# Antibody edits against a muconolactone isomerase domain-containing protein

A surface that mixes hydrophobic side chains, charged groups and exposed backbone poses a chemical problem: a binder must cover the nonpolar parts without leaving buried polar atoms unpaired. The site considered here lies on a muconolactone isomerase domain-containing protein from Nitrososphaeria, and the binder is an antibody Fv.

Target sequence: MLYLITGEWIEDPTVSLQEYATLWDQMVRPSLETLSNTADEKKTGGVFAGQRAGVLILDVSSHEEVGRFLGSLPFFGRIKWNVTPLQSYRSAIERDSKALGGKG

Starting design: VH: QVQLQQSGPEVVKPGASVKMSCKASGYIFTSYIMHWVRQKPGQGLDWIGYINPLNGYADYDEKFKGKATLTSDTSTSTAYMELSSLRSEDTAVYYCARPSPKAGQPGTFDYWGQGTLVTVSS VL: DIVMTQSPDSLAVSLGERVTMNCKSSQSVYFSLLKKNFLAWYQQKPGQSPKLLIYWASTRASGVPDRFSGSGSGTDFTLTISSVQAEDVAVYYCQQSYDPPTFGGGTKLEIK

Here is the predicted structure of the unmutated complex.
């Protein structure tokens, strides 16, 4: 099953630049390394250019596996996640053709 | 250095509630999820749930839903657990615990508080 | 829930002996997307909080002596202490994090 995942870093204005450098080393970079290893080879995700946000498409067996993957990331609690299940275009054609009386 | 300092022991009667604290220091409190774990006398460890201090979201193991309530106060870097409707089988040591990125993944706990003993006696 | 079963419940050994203890999960804790086993080992000395020893089944946590090693995959895991020291008297717990965390019942190690 395919899932579209977007994530946006939750800015905390009380975190100084020095404190952010610590978060970068301890959680952000390790999380991005995991995302790179998962998505870059398959071209299934990336960071929005110039933004602290990104997109990933996962092909997994359940929404539990999506939750397990995201929950394994060190920065999990600092990202605003959006998870959307995807239906294939072929499946949408077939379902909607039946519902509308299509003969296809 | 990371430290989790928990509140002192509690002795309470059946039916009462208790609220214990876990004060964090040495790290950015809002950036790490805080977990809670129970250990009954002479027994193993039970995961209770977690709270995200950044947004207050909490989730619980099924057997603790309705029993435990997790909150936090970002101004004091303190996580709280309230246990309600206490019974004698709730007598245990209760730990707060934090994952470390160096320990691999968020479900693995490298930093632990010293524990809060809750004794429920008639 | 994933049930974690440890064996033996307890054991007593002489100083310097090699010790092996086992942990079995009711279902696989191997996450193929990350190619990791979501299994950890903790040491709890009398009167103390648990201390992380091993994560990802076989990776030693920082500051853990190299006499501790973890092995296994999927459902069957082993913690080995190559040469037991007096300070190793503790209860050892395995823990999975493939799902919401669950712990084994523990293996108590004593010195004869």
């Amino acid at each position: 099953m395919l899932y579209l995942i977007t994530g946006e870093w939750i800015e905390d204005p009380t975190v100084s630049l020095q404190e952010y450098a610590t978060l970068w080393d301890q959680m952000v970079r390790p999380s991005l390394e995991t995302l790179s290893n998962t998505a870059d080879e398959k071209k299934t995700g990336g960071v929005f250019a110039g933004q602290r946000a990104g997109v990933l498409i996962l092909d997994v067996s359940s929404h539990e596996e999506v939750g397990r993957f995201l929950g394994s990331l060190p920065f999990f609690g600092r990202i605003k996640w959006n998870v959307t299940p995807l239906q294939s275009y072929r499946s949408a054609i077939e379902r909607d053709s039946k519902a509308l009386g299509g003969k296809g | 250095q990371v430290q989790l300092q928990q509140s002192g022991p509690e002795v309470v009667k059946p039916g009462a509630s208790v609220k214990m604290s876990c004060k964090a220091s040495g790290y950015i409190f809002t950036s790490y999820i805080m977990h809670w774990v129970r250990q009954k006398p002479g027994q193993g460890l039970d995961w209770i749930g977690y709270i995200n201090p950044l947004n207050g979201y909490a989730d619980y193991d099924e057997k603790f839903k309705g029993k435990a309530t997790l909150t936090s106060d970002t101004s004091t870097s303190t996580a709280y657990m309230e246990l309600s409707s206490l019974r004698s089988e709730d007598t245990a040591v209760y730990y707060c615990a934090r994952p470390s990125p160096k320990a691999g993944q968020p479900g693995t706990f490298d930093y632990w508080g010293q524990g809060t003993l809750v004794t429920v006696s008639s | 829930d994933i049930v974690m079963t440890q064996s033996p419940d307890s054991l007593a050994v002489s100083l310097g002996e090699r010790v092996t203890m086992n942990c079995k999960s009711s279902q696989s804790v191997y996450f193929s997307l990350l190619k990791k086993n979501f299994l950890a080992w903790y040491q709890q000395k009398p009167g103390q909080s648990p201390k992380l020893l091993i994560y990802w089944a076989s990776t030693r946590a920082s500051g853990v002596p190299d006499r501790f090693s973890g092995s296994g995959s999927g459902t069957d895991f082993t913690l080995t202490i190559s040469s037991v020291q007096a300070e190793d008297v503790a209860v050892y717990y395995c823990q999975q994090s493939y799902d919401p965390p669950t712990f084994g019942g523990g293996t108590k190690l004593e010195i004869k």

All structures and outcomes come from computation, and none has been measured. Numbering runs sequentially along each chain. Binder residues are marked VH or VL, and unmarked residues belong to the target. Each candidate is built from and compared with the baseline, the best design so far.

## CDR-H1 and the VL contacts

Candidate 1 changes VH Ile28 to Asp, VH Thr30 to Arg and VL Leu34 to Phe. The isoleucine rests on Val15, Glu19 and Leu23, the threonine hydrogen-bonds to Asp12, and the leucine touches Phe69. Predicted affinity falls sharply, and no reliable complex emerges. A carboxylate beside Glu19 may contribute, although the edits cannot be separated.

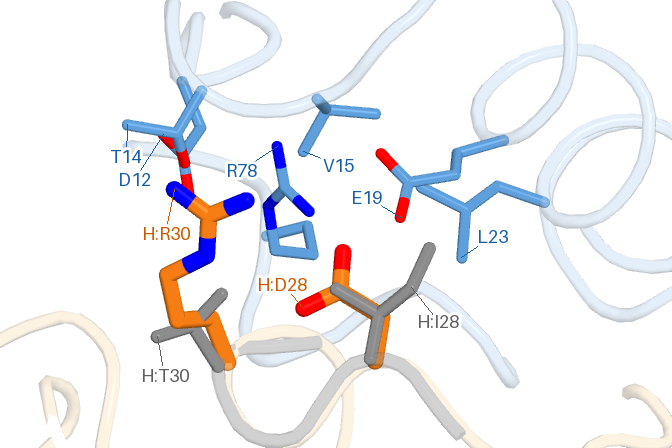
VH Ile28 to Asp and VH Thr30 to Arg, overlaid on the baseline pose near Asp12, Val15 and Glu19, with old side chains gray, new ones orange and target residues blue. Dashes in these pictures mark polar contacts in a single prediction; some don't hold up in repeat predictions, and the text doesn't count them.

Candidate 2 combines VH Ile28 to Tyr, at the same patch, with VH Tyr32 to Lys and VH Ile33 to Met. VH Tyr32 lies against Leu23 and Met27 and hydrogen-bonds to Gln26, while VH Ile33 meets Phe76. The result is a large fall in predicted affinity. The Fv cannot be placed with confidence, perhaps because nonpolar packing is disturbed along the loop.

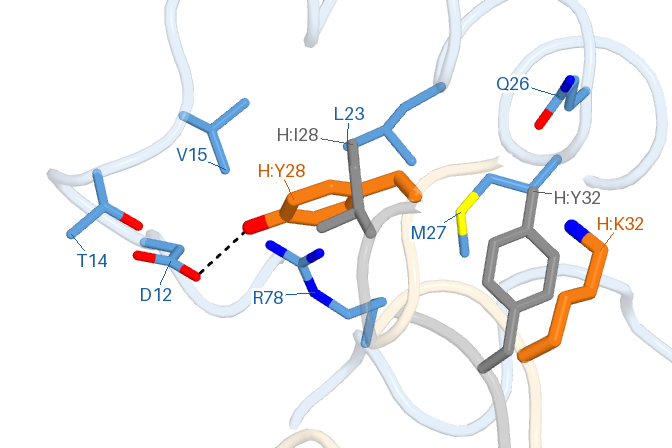
VH Ile28 to Tyr and VH Tyr32 to Lys, near Val15, Leu23, Gln26 and Met27.

Candidate 3 changes VH Pro101 to Val, VL Leu34 to Tyr and VL Tyr98 to Lys. The proline touches Gln26 and Pro74, the leucine touches Phe69, and VL Tyr98 holds Arg68 through packing and a backbone hydrogen bond. Predicted affinity falls steeply, leaving the geometry uncertain. Repulsion between the lysine and Arg68 is one possible cause.

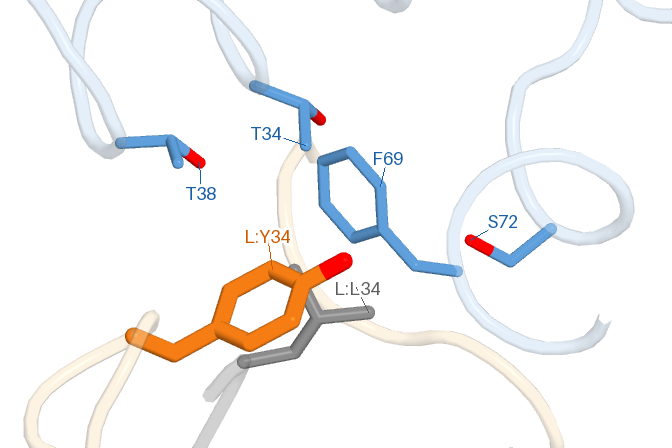
VL Leu34 to Tyr, beside Thr34, Phe69 and Ser72.

In candidate 4, VL Leu33 to Thr alters a contact with Leu58 and Phe69, and VL Tyr98 to Asn alters the one with Arg68. Predicted affinity falls far below the baseline, with no dependable structure. Both replacements are smaller and polar, so lost packing is a plausible explanation.

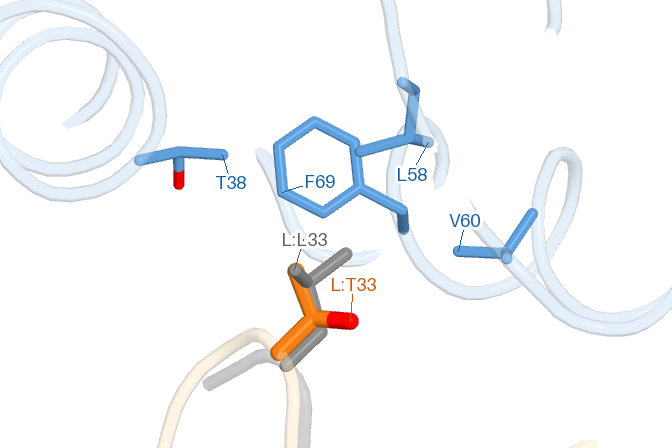
VL Leu33 to Thr, near Leu58, Val60 and Phe69.

## The Arg78 region and CDR-L1

Candidate 5 changes VH Ser31 to Arg and VH Leu54 to Tyr. Both original residues touch Arg78, with the serine also reaching Leu23 and the leucine Ile10. A large fall in predicted affinity follows. The orientation is unresolved, but added bulk and positive charge may fit poorly beside Arg78.

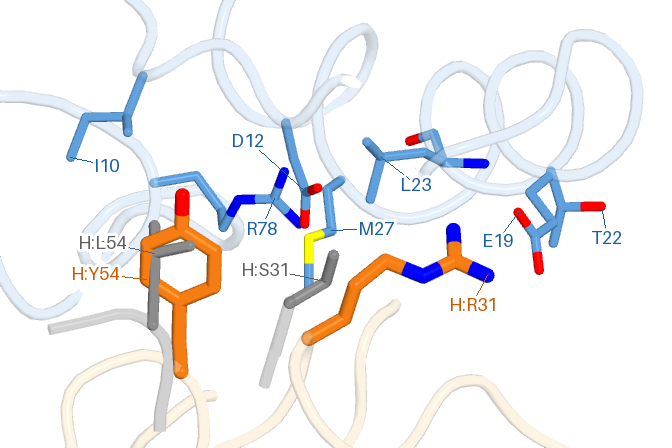
VH Ser31 to Arg and VH Leu54 to Tyr, around Ile10, Leu23 and Arg78.

Candidate 6 pairs VH Ser31 to Asp with VL Phe31 to Met, replacing a ring that lies on Arg68 and Phe69. Predicted affinity falls sharply, and no trustworthy contacts can be assigned. Any attraction between aspartate and Arg78 seems insufficient to offset burying a charge or losing the ring.

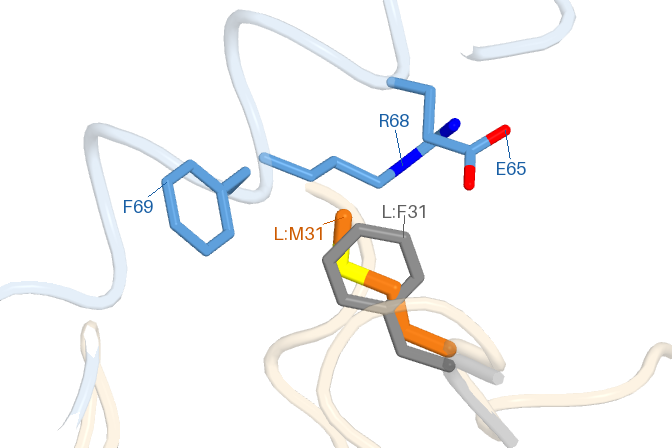
VL Phe31 to Met, with Glu65, Arg68 and Phe69.

Candidate 7 alters the same contacts through VH Ser31 to Tyr and VL Phe31 to Ile. The fall in predicted affinity is again large, without a settled pose. Tyrosine may crowd the serine's site, or branched isoleucine may substitute poorly for a flat ring.

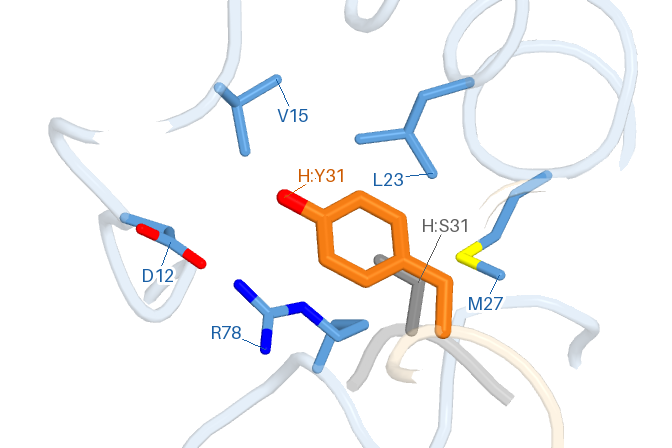
VH Ser31 to Tyr, near Leu23, Met27 and Arg78.

Candidate 8 changes VH Leu54 to Ile, against Ile10 and Arg78, and VL Phe38 to Tyr, against Ser72. Predicted affinity rises, and both edits enter the baseline. VH Ile54 keeps the same partners, while VL Tyr38 adds a hydrogen bond to Ser72 and packing against Arg68. The hydroxyl plausibly helps by supplying a polar partner without sacrificing the ring, though neither edit is tested alone.

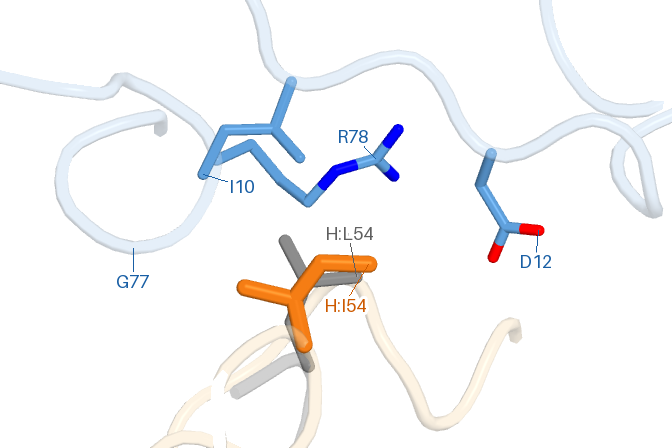
VH Leu54 to Ile, beside Ile10, Gly77 and Arg78.

## Around Gly71 and Arg68

Candidate 9 carries VH Ser31 to Asp, VH Pro106 to Tyr and VL Leu34 to Arg. In this baseline the serine also hydrogen-bonds to Arg78, while the proline touches Gly71 and the leucine Phe69. Predicted affinity falls heavily, and the model offers no reliable arrangement. Placing charges beside hydrophobic Leu23 and Phe69 could be responsible.

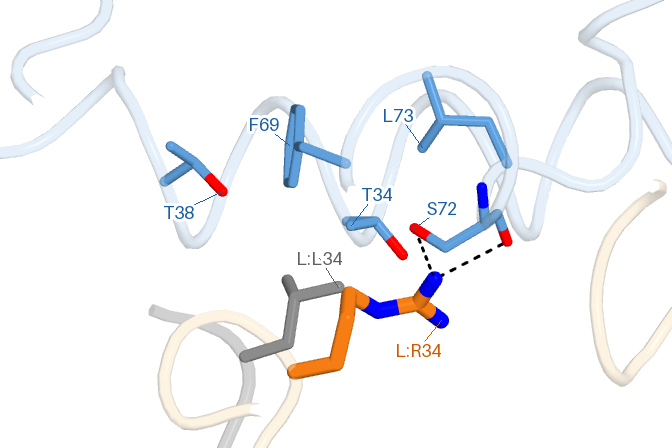
VL Leu34 to Arg, near Phe69, Ser72 and Leu73.

Candidate 10 changes VL Leu33 to Glu, over Leu58 and Phe69, and VL Tyr98 to Arg, alongside Arg68. There is a steep fall in predicted affinity, with the placement left in doubt. Stripping water from glutamate and bringing arginines together are both likely costs.

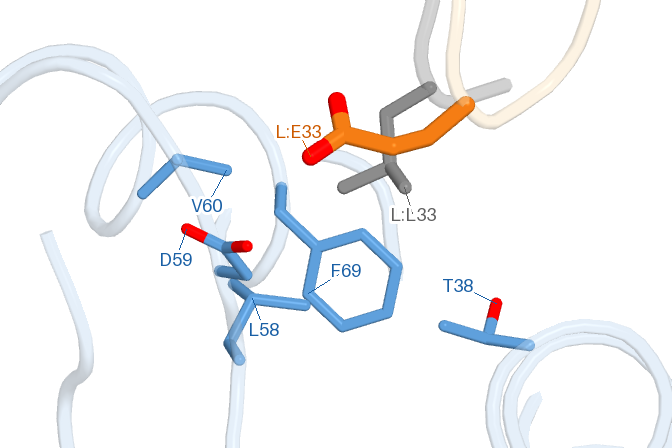
VL Leu33 to Glu, overlaid on the baseline pose near Leu58, Asp59 and Phe69.

Candidate 11 joins VH Ser31 to His, at the contact with Leu23 and Arg78, with VL Tyr98 to Trp, at Arg68. Predicted affinity falls by a wide margin. No credible complex shows why, though either larger side chain might overfill its space.

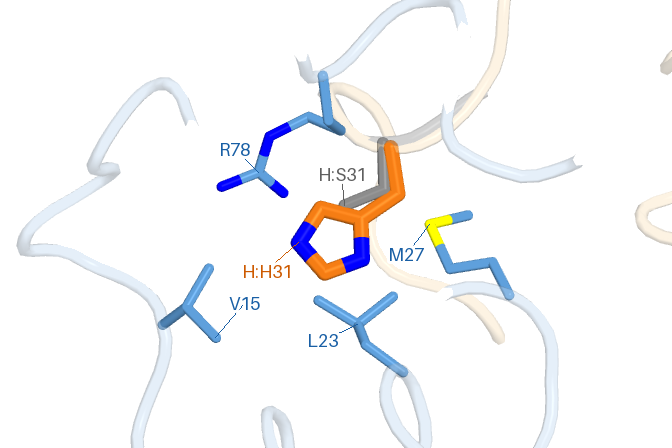
VH Ser31 to His, overlaid on the baseline pose near Leu23, Met27 and Arg78.

Candidate 12 changes VH Asn55 to Leu and VH Pro106 to Tyr. The asparagine has no consistent partner, and the proline rests on Gly71. Predicted affinity rises, so both edits are carried forward. VH Leu55 reaches Ile10, and VH Tyr106 covers Gly71 and Phe76. The unedited VH Gln105 now hydrogen-bonds to the backbones of Gly71 and Pro74 and touches Phe76. Wider nonpolar coverage may help, as may a loop freed from proline's constraint. The same tyrosine appears in candidate 9, suggesting that the charged edits drive that fall.

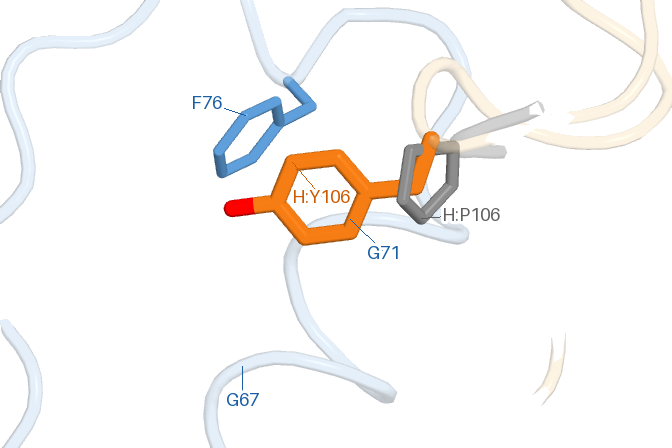
VH Pro106 to Tyr, with Gly67, Gly71 and Phe76.

Candidate 13 comprises VH Ile28 to Met, VL Phe31 to Val and VL Tyr98 to Arg. The isoleucine contacts Val15, Glu19 and Leu23, the phenylalanine spans Glu65, Arg68 and Phe69, and the tyrosine flanks Arg68. Predicted affinity falls sharply. VH Met28 retains those partners, but VL Val31 makes no lasting contact, and VL Arg98 keeps the backbone bond while setting a like charge beside Arg68. VL Tyr38 also loses its Arg68 packing and Ser72 hydrogen bond, making the VL edits the likelier cause.

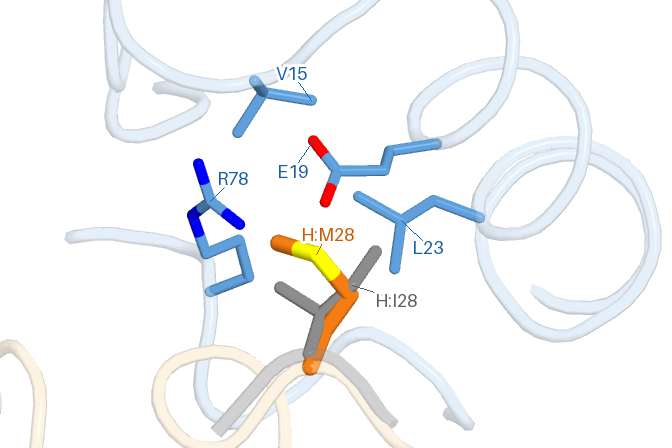
VH Ile28 to Met, against Val15, Glu19 and Leu23.

## The Phe76 loop and its surroundings

Candidate 14 changes VH Asn52 to Lys, VH Tyr106 to Leu and VL Asp99 to Asn. VH Asn52 hydrogen-bonds to the Gly77 backbone, the tyrosine covers Gly71 and Phe76, and the aspartate forms a salt bridge with Arg68. A rise in predicted affinity makes this the baseline.

VH Lys52 lies along Phe76 and Gly77 and hydrogen-bonds to the backbones of Phe76 and Ile79. VH Leu106 preserves the packing and adds a backbone hydrogen bond with Gly71, while VL Asn99 holds Arg68 by a hydrogen bond. VH Tyr50 gains packing against Phe76, as does VH Thr30 against Asp12, and VH Leu55 shifts from Ile10 to Lys80. Lysine's long reach suits exposed carbonyls, and the combined gains may outweigh the lost salt bridge.

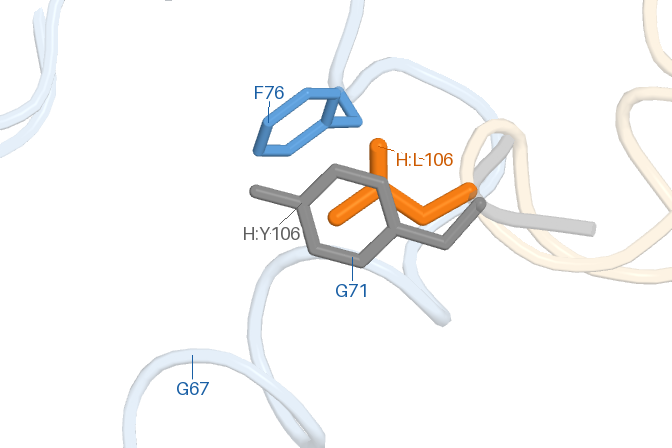
VH Tyr106 to Leu, near Gly67, Gly71 and Phe76.

Candidate 15 replaces residues bonded to this loop's backbone, through VH Lys52 to Tyr and VH Gln105 to Gly, and adds VL Pro100 to Leu at a position without stable contact. Predicted affinity falls greatly. VH Tyr52 only grazes Phe76, and VL Leu100 finds no steady partner. VH Gly105 bonds to the Gly71 and Leu73 backbones but gives up Pro74 and Phe76, and VH Tyr50 also leaves Phe76. A looser hold on the loop probably explains the result.

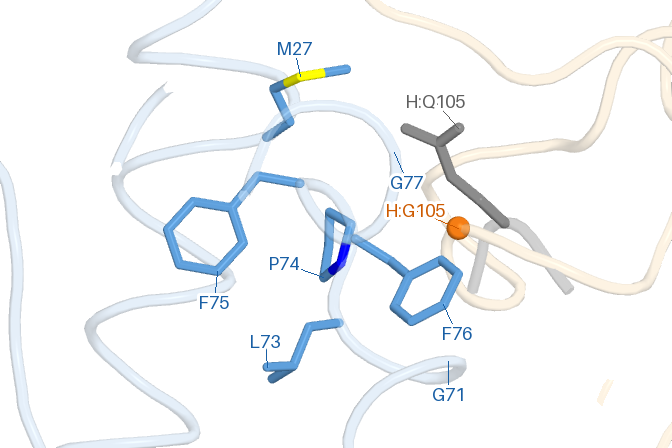
VH Gln105 to Gly, with Gly71, Leu73, Pro74 and Phe76.

Candidate 16 changes VH Ser31 to Leu, VH Ile33 to Val and VL Leu33 to Asn. The serine now touches Met27 and hydrogen-bonds to Arg78, the isoleucine meets Phe76, and VL Leu33 covers Leu58 and Phe69. Predicted affinity falls. VH Leu31 contacts Leu23, Met27 and Arg78 without the hydrogen bond, VH Val33 still reaches Phe76, and VL Asn33 merely brushes Asp59, Val60 and Glu65. The missing bond and the uncovered hydrophobic patch may both matter.

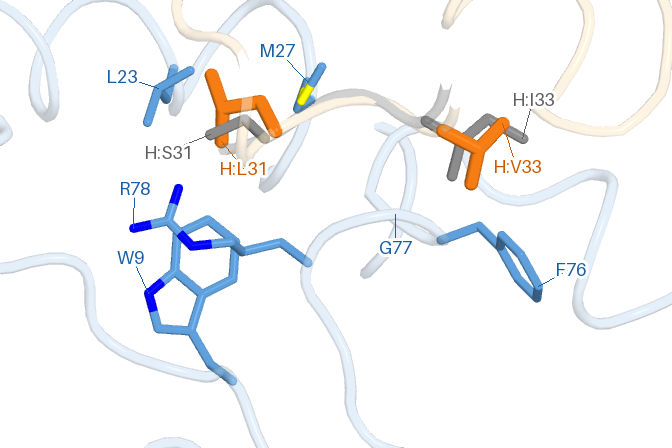
VH Ser31 to Leu and VH Ile33 to Val, near Met27, Phe76 and Arg78.

Candidate 17 replaces the rings on Phe76 and Arg68 through VH Tyr50 to Asp and VL Tyr98 to Leu, respectively. The outcome is a fall in predicted affinity. VH Asp50 disengages, and VL Leu98 touches Arg68 without the backbone bond. Hydrogen bonds from VH Leu106 to Gly71 and VL Tyr38 to Ser72 also disappear, suggesting that one or both rings support neighboring contacts.

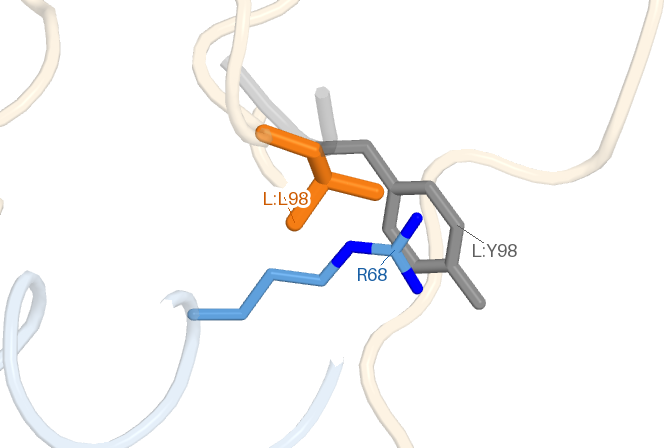
VL Tyr98 to Leu, beside Arg68.

Candidate 18 changes VH Lys52 to Asn and VH Gln105 to His, where both existing residues touch Phe76 and bond to nearby backbone. Predicted affinity falls. VH His105 preserves glutamine's hydrogen bonds, whereas VH Asn52 bonds to Gly77 in place of Phe76 and Ile79. VH Tyr50 leaves Phe76, VH Leu55 returns to Ile10, and VH Leu106 loses its Gly71 bond. This partial reversal of candidate 14 suggests that lysine matters, without isolating it.

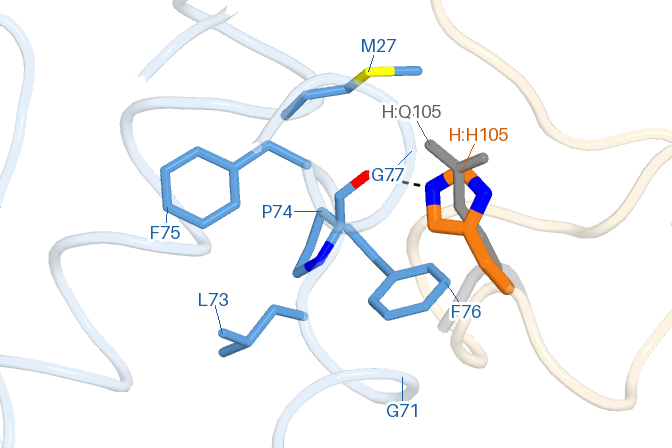
VH Gln105 to His, near Gly71, Pro74 and Phe76.

## The whole interface

The best design is candidate 14, with a confidently modelled interface and predicted affinity far above the start. It carries VH Asn52 to Lys, VH Leu54 to Ile, VH Asn55 to Leu, VH Pro106 to Leu, VL Phe38 to Tyr and VL Asp99 to Asn.

Final design: VH: QVQLQQSGPEVVKPGASVKMSCKASGYIFTSYIMHWVRQKPGQGLDWIGYIKPILGYADYDEKFKGKATLTSDTSTSTAYMELSSLRSEDTAVYYCARPSPKAGQLGTFDYWGQGTLVTVSS VL: DIVMTQSPDSLAVSLGERVTMNCKSSQSVYFSLLKKNYLAWYQQKPGQSPKLLIYWASTRASGVPDRFSGSGSGTDFTLTISSVQAEDVAVYYCQQSYNPPTFGGGTKLEIK

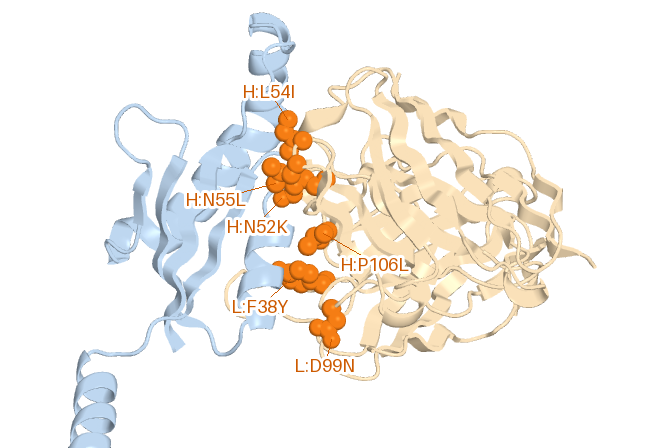
The final complex, with the target pale blue, the binder pale orange and side chains that differ from the start as orange spheres.

The predictions favor a binder that surrounds Phe76 with nonpolar surface, from VH Ile33, VH Tyr50 and VH Leu106, while long hydrogen-bond donors, VH Lys52 and VH Gln105, reach the adjacent backbone. Aliphatic VH Ile28, VH Ile54 and VH Leu55 extend the packing, and small, polar VH Ser31 suits Arg78. Across the site, they favor VL Leu33 and VL Leu34 on Phe69, and aromatic VL Phe31, VL Tyr38 and VL Tyr98 around Arg68, with a hydroxyl for Ser72.

Because edits come in groups, preferences at single positions remain inferences. The predictions argue against enlarging VH Ser31, putting polar or charged side chains on the Leu58 and Phe69 patch, removing the rings around Arg68, and placing positive charge beside that arginine.